User: A phenylalanine sits among leucines and valines on the strands of this target, a DNA-binding protein from Aeromonas. How does the starting minibinder meet that surface?

Target: MNDKTAPSVGASGLYLVGAVAGVKTDSFRNGEQQIIRHTVGVRITTVDAYGGETSELVEVRLPQAAVDAGLPRQLEGLRGQTLSLPVWVQAYTGKRGAGFALMLDSKQQILGL

Starting binder: DRALNIPKAELAAMTRPEIKAYMRRLAAWMSKHVPNGPRSLDYLGPDGKLAGEVRRVRRGDRLEHEAVFADEPPALPQ

Folding the sequences together gives this model.
């Protein structure tokens, strides 16, 4: 009975929905600086008409503001729980091809958190 | 591509036709450039309910992405 009745879930937008699989930490050097990135893995499971399950892991990059607010530790504590992550697409094209990343929108609330 | 790099705040301000156009562009772009991209991305409307989805579909030996919307019937044959 401790749930709030009206969370900030009215924010319209793009979401990735799935179970938290964990947070990956990568580091690399840029000159003398060490750069650390955090990425949350989200498992999306689909059940077919015969009850079979398939899943895939989708990564969402955590911007520094979310890291500074302690989100990676929170998410590690939520392994297995289904969340709706507010995201935006960072698409890039260049001479060597195209790619994209899902970025967490740190100004919006994660639903189910 | 800058047409896809729309921060959340701008997405939240878009009208329904603008969001649908964005999601169709996203699906087309993903089909072309990142066919192995996520299986599903959900659009939630201002009421918090699912309004649309960019979903990955298999077409033969390749993957594509399509935008589908809760308020549109499937495009059906005649």
């Amino acid at each position: 009975m401790n749930d709030k009745t009206a969370p900030s879930v009215g924010a319209s937008g793009l979401y990735l929905v799935g179970a938290v699989a964990g947070v990956k930490t990568d580091s690399f050097r840029n000159g003398e600086q060490q750069i650390i990135r955090h990425t949350v893995g989200v498992r999306i499971t689909t059940v077919d008409a015969y009850g079979g399950e398939t899943s895939e892991l989708v990564e969402v990059r955590l911007p520094q503001a979310a890291v500074d607010a302690g989100l990676p530790r929170q998410l590690e504590g939520l392994r297995g729980q289904t969340l709706s992550l507010p995201v935006w697409v960072q698409a890039y094209t260049g001479k060597r091809g195209a790619g994209f990343a899902l970025m967490l929108d740190s100004k919006q609330q994660i639903l189910g958190l | 591509d800058r047409a896809l790099n729309i921060p959340k705040a701008e997405l939240a301000a878009m009208t329904r036709p603008e969001i649908k156009a964005y999601m169709r562009r996203l699906a087309a772009w993903m089909s072309k450039h990142v066919p192995n991209g996520p299986r599903s991305l959900d659009y939630l409307g201002p009421d918090g309910k699912l309004a649309g989805e960019v979903r990955r579909v298999r077409r033969g030996d390749r993957l594509e992405h399509e935008a589908v919307f809760a308020d549109e019937p499937p495009a059906l044959p005649q």

Expert: The binder's second helix and the following loop gather around target F100, while its first strand pairs with the target's backbone at G13 and Y15. Every structure and binding effect described here is computed, not measured. Each round makes swaps in the binder and is compared with the working design, the best so far.

User: What happens with L4F, L44Q and R56S?

Expert: Computed binding goes down sharply. Originally, binder L4 rests on target A91, L44 lies against target Y15, and R56 forms a salt bridge with target E56. Glutamine is less hydrophobic and serine has no charge, so both may weaken those contacts. The variant cannot be placed reliably, however, and no single swap can be blamed.

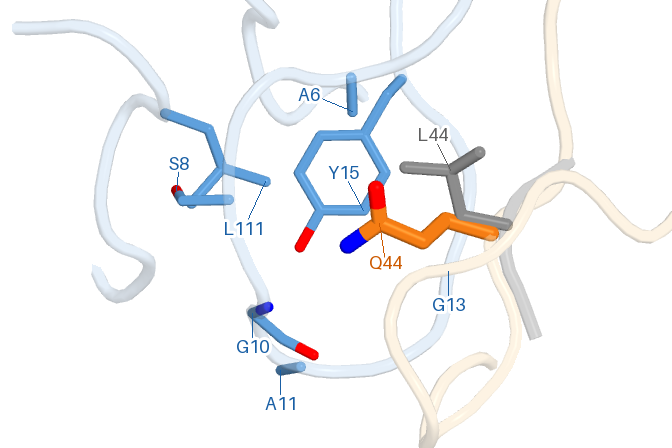
L44Q near target G13 and Y15, with the old side chain gray, the new one orange and target residues blue. The close-ups each come from a single predicted structure, whose polar contacts are dashed; the description keeps to bonds found in a majority of the models.

User: And N5I, K8H and L26W?

Expert: They come out far behind in the prediction. Binder position 5 gives up its hydrogen bond to target A91 and meets W88 instead. In the first helix, H8 bonds to target G10 and Q108, where lysine bonded to S12. The bulkier W26 keeps target V89 and adds L14, but binder W29 loses target T93 and A98, suggesting a less favorable seat for the second helix.

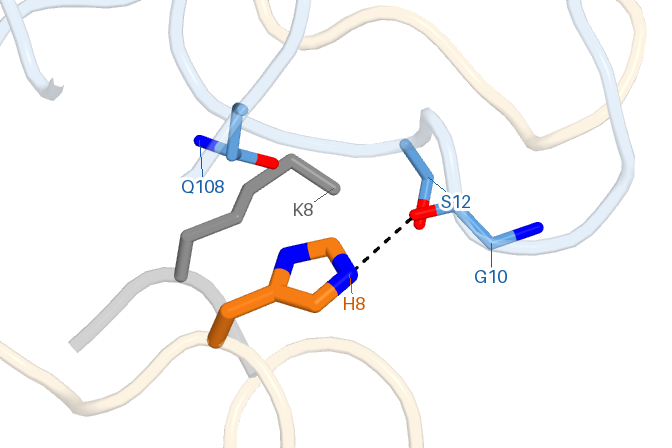
K8H near target G10, S12 and Q108, with the old binder laid onto the new pose.

User: What about L41E alone?

Expert: Computed binding drops steeply, and no dependable pose emerges. From the binder's first strand, L41 nestles against target L14, L16 and L102. Burying a carboxylate among leucines would strip away its water without offering a partner, which probably explains the loss.

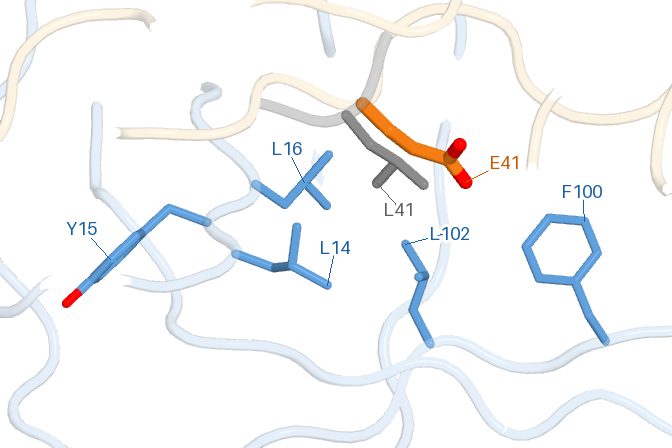
L41E beside target L14, L16 and L102.

User: How do D1E, G37Y and R56S fare?

Expert: The prediction puts them far behind. Binder position 1 loses only marginal contact. In the loop, Y37 reaches target F100, but neighboring P38 comes off that ring, and S56 cannot keep the salt bridge to target E56. Losing either the flexible glycine or the charge pair could be costly.

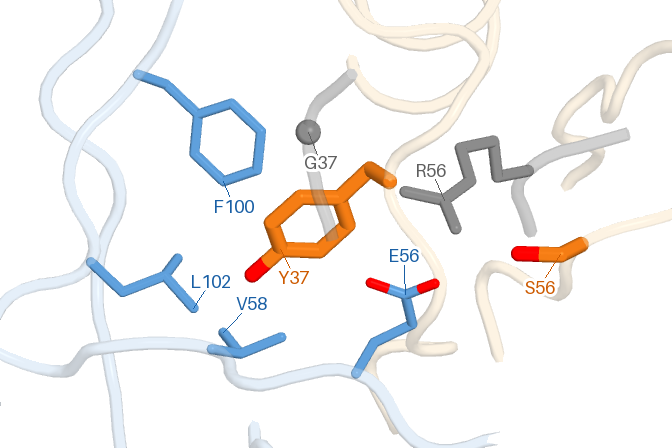
G37Y and R56S with target E56, V58 and F100.

User: What does R39A do?

Expert: Computed binding holds level, so the start remains the working design. This binder loop arginine hydrogen-bonds to target T46 and T54, whereas alanine keeps only the backbone bond to target E56. The long side chain apparently adds little overall.

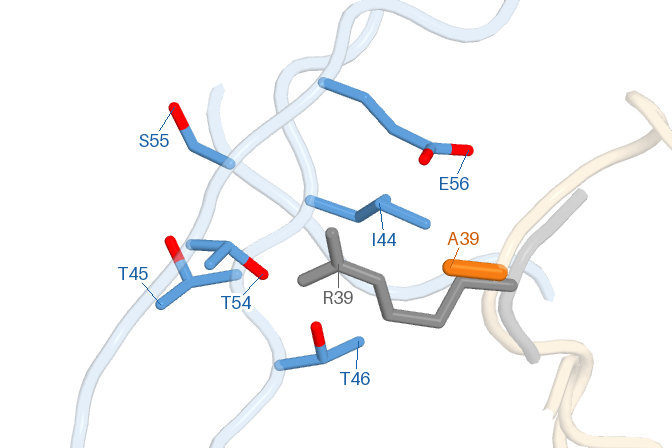
R39A near target T46, T54 and E56.

User: And Y22M, in the second helix?

Expert: Computed binding goes down a long way, although the tyrosine only grazes target V89. Methionine makes no lasting contact, binder W29 loses target T93 and A98, and binder L4 leaves target A91. The tyrosine may therefore help hold other binder residues in position.

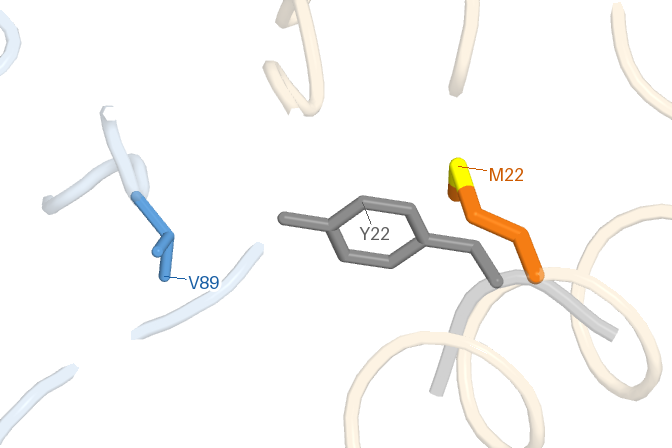
Y22M beside target V89.

User: What comes of A9N with L41W?

Expert: The pair lands far behind in the prediction. Binder position 9 merely loses a faint touch on target D105. W41 keeps target L14 and L102 but trades L16 for F100, so tryptophan may be too large for this spot, though its effect is not isolated.

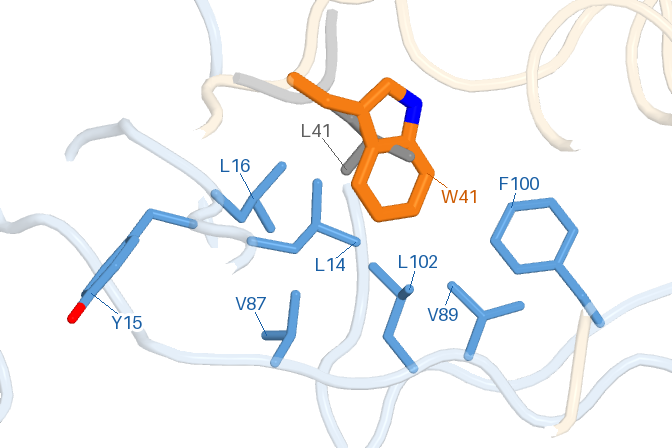
L41W among target L14, L16, F100 and L102.

User: How about R39S?

Expert: Computed binding goes up, and this becomes the working design. Serine gives up arginine's bonds to target T46 and T54, keeps the backbone bond to target E56, and adds a side-chain hydrogen bond to that glutamate. Since alanine makes no difference here, the hydroxyl is a likelier cause than small size alone.

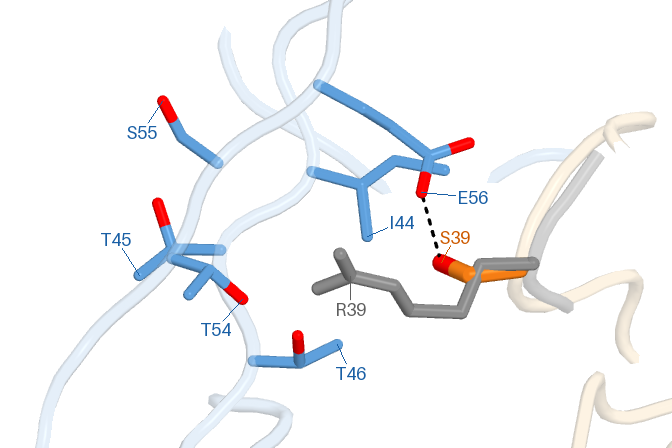
R39S near target T46, T54 and E56.

User: From there, what do D1K, L11K and Y43Q give?

Expert: The prediction is about even, and the swaps are not kept. Binder positions 1 and 11 are peripheral before and after. Q43 hydrogen-bonds to the backbone of target G13, where tyrosine bonded to S12. As the binder shifts, it gains packing on target L14 and L102 while its N5 leaves target Q90 and A91, so gains and losses may cancel.

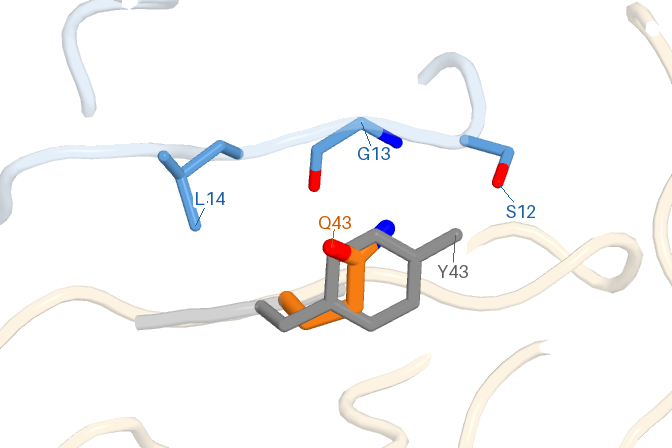
Y43Q alongside target S12, G13 and L14.

User: What about A12T, S40D and R56K?

Expert: Computed binding falls heavily. Binder T12 gains contact with target S12, D40 settles against target I44, and K56 preserves the salt bridge to target E56, so the contacts do not explain the fall. One possibility is that aspartate is poorly suited to lying against a hydrophobic isoleucine.

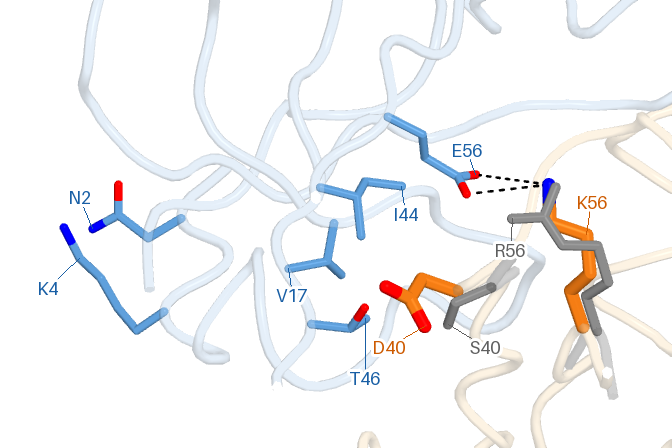
S40D and R56K with target I44 and E56.

User: And L41F, Y43W and P46K?

Expert: They come out behind in the prediction. Binder F41 adds target L14 and F100 to leucine's contacts, but W43 lacks tyrosine's hydrogen bond to target S12, and K46 only skims that serine, where proline sat against it. Wider aromatic contact does not pay off in this combination.

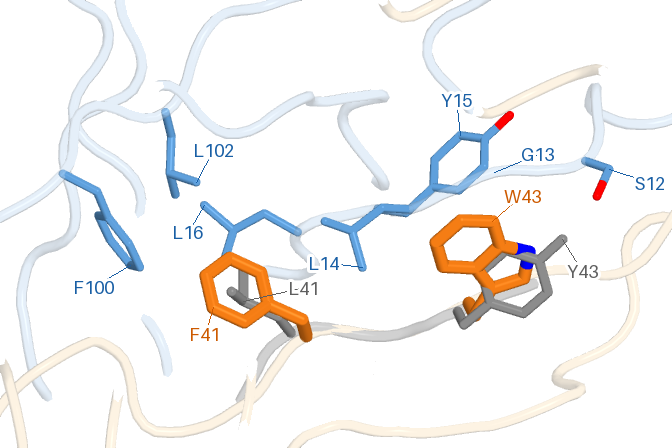
L41F and Y43W near target S12, L14, L16 and F100.

User: How do D1N, S40W and L44Y compare?

Expert: Computed binding goes down markedly. Binder position 1 stays marginal, W40 lies on target I44 and T46, and Y44 extends to target A6 and P7. Meanwhile, backbone hydrogen bonds vanish between binder position 44 and target S12, and between binder S39 and target E56. The large rings may push the strand out of place.

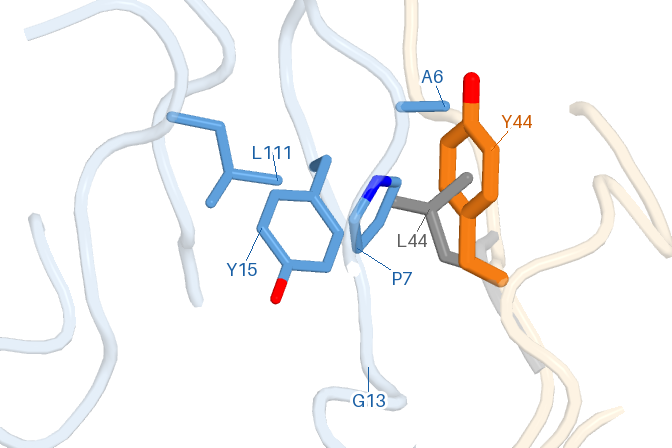
L44Y with target A6, P7, G13 and Y15.

User: What happens with S40R and E53A?

Expert: This pair comes out ahead in the prediction and joins R39S in the working design. The contacts offer little explanation: binder R40 only brushes target L16, and A53, on the second strand, loses glutamate's slight contact with target K4. Both swaps make the binder more positive, which might matter, but neither is tested alone.

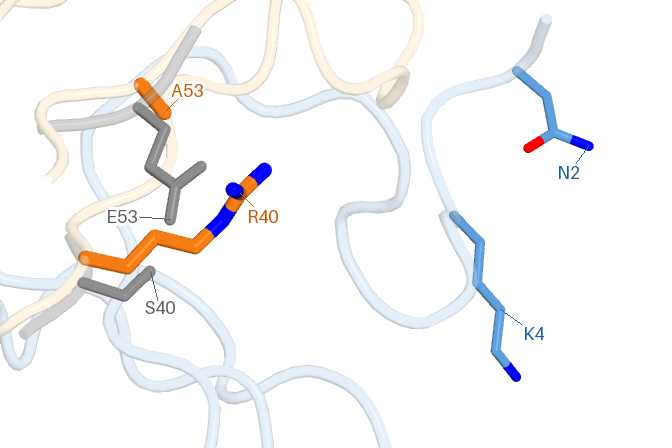
S40R and E53A near target N2 and K4.

User: And V34S with P46L?

Expert: Computed binding goes down. These binder loop positions keep their respective target partners, F100 and S12, but binder W29 slips from target F100 toward G99. A small polar serine may cover the phenyl ring less well than valine, and losing proline may loosen its loop.

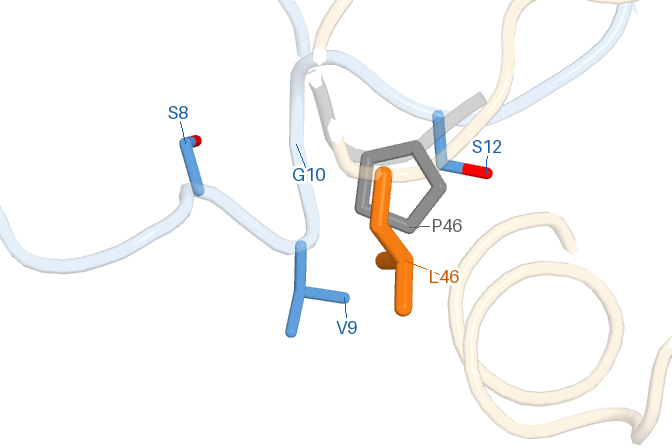
P46L beside target S8, V9, G10 and S12.

User: What do N5L, I19V and D42E do?

Expert: Computed binding rises, and all three are carried forward. Binder L5 loses asparagine's hydrogen bond to target A91, V19 loses a faint contact with target S12, and E42 retains the backbone pairing with target Y15. Binder L41 regains target L14, which could improve hydrophobic burial, but the contacts do not single out a responsible swap.

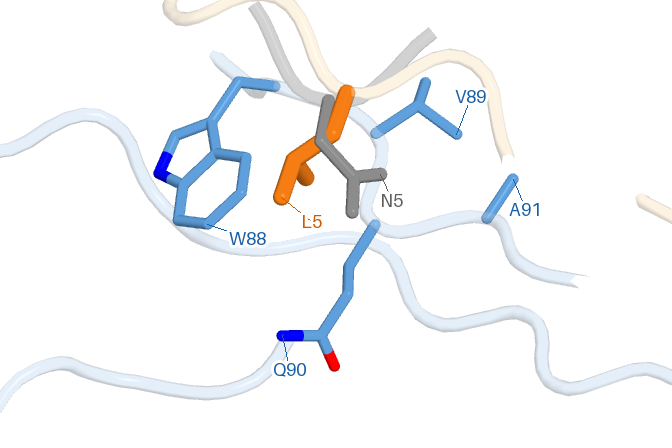
N5L near target W88, Q90 and A91.

User: How about L4S?

Expert: Computed binding is essentially unchanged, so leucine stays. Binder L4 pairs backbone to backbone with target A91. Serine only grazes target Y92, but binder I6 takes over the pairing, suggesting that this loop can make the bond from either position.

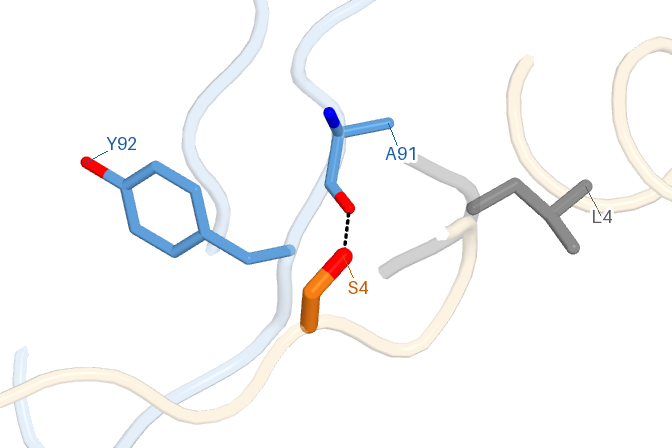
L4S near target A91 and Y92, with the old binder laid onto the new pose.

User: Which design is best overall?

Expert: The one carrying N5L, I19V, R39S, S40R, D42E and E53A. It comes out far ahead of the start in the prediction, with a confidently modelled interface.

Final binder: DRALLIPKAELAAMTRPEVKAYMRRLAAWMSKHVPNGPSRLEYLGPDGKLAGAVRRVRRGDRLEHEAVFADEPPALPQ

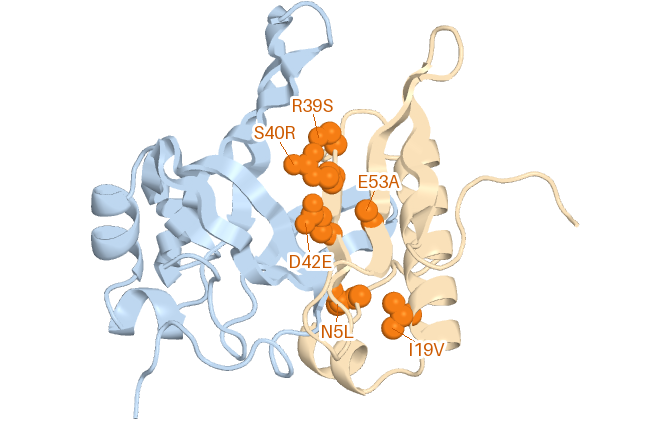
The whole final complex, with the target pale blue, the binder pale orange and side chains that differ from the start as orange spheres.

User: So what does this target want from a binder?

Expert: The predictions favor a strand whose positions 42 and 44 pair with the backbone of target Y15 and G13, with a medium-sized hydrophobic residue, leucine, at binder position 41 against target L14, L16 and L102. They also favor nonpolar cover for target F100, supplied by binder W29, M30, V34 and P38, with Y22 retained as likely support. Target E56 is best met by a small hydrogen-bond donor, serine, at binder position 39, alongside the salt bridge from binder R56.

The clearest things to avoid in the binder are a negative charge at 41 and methionine at 22. Large rings at 37, 40, 41 or 44, aspartate at 40, and serine at 34 or 56 also accompany lower computed binding, but only in combined swaps, so those warnings are less certain.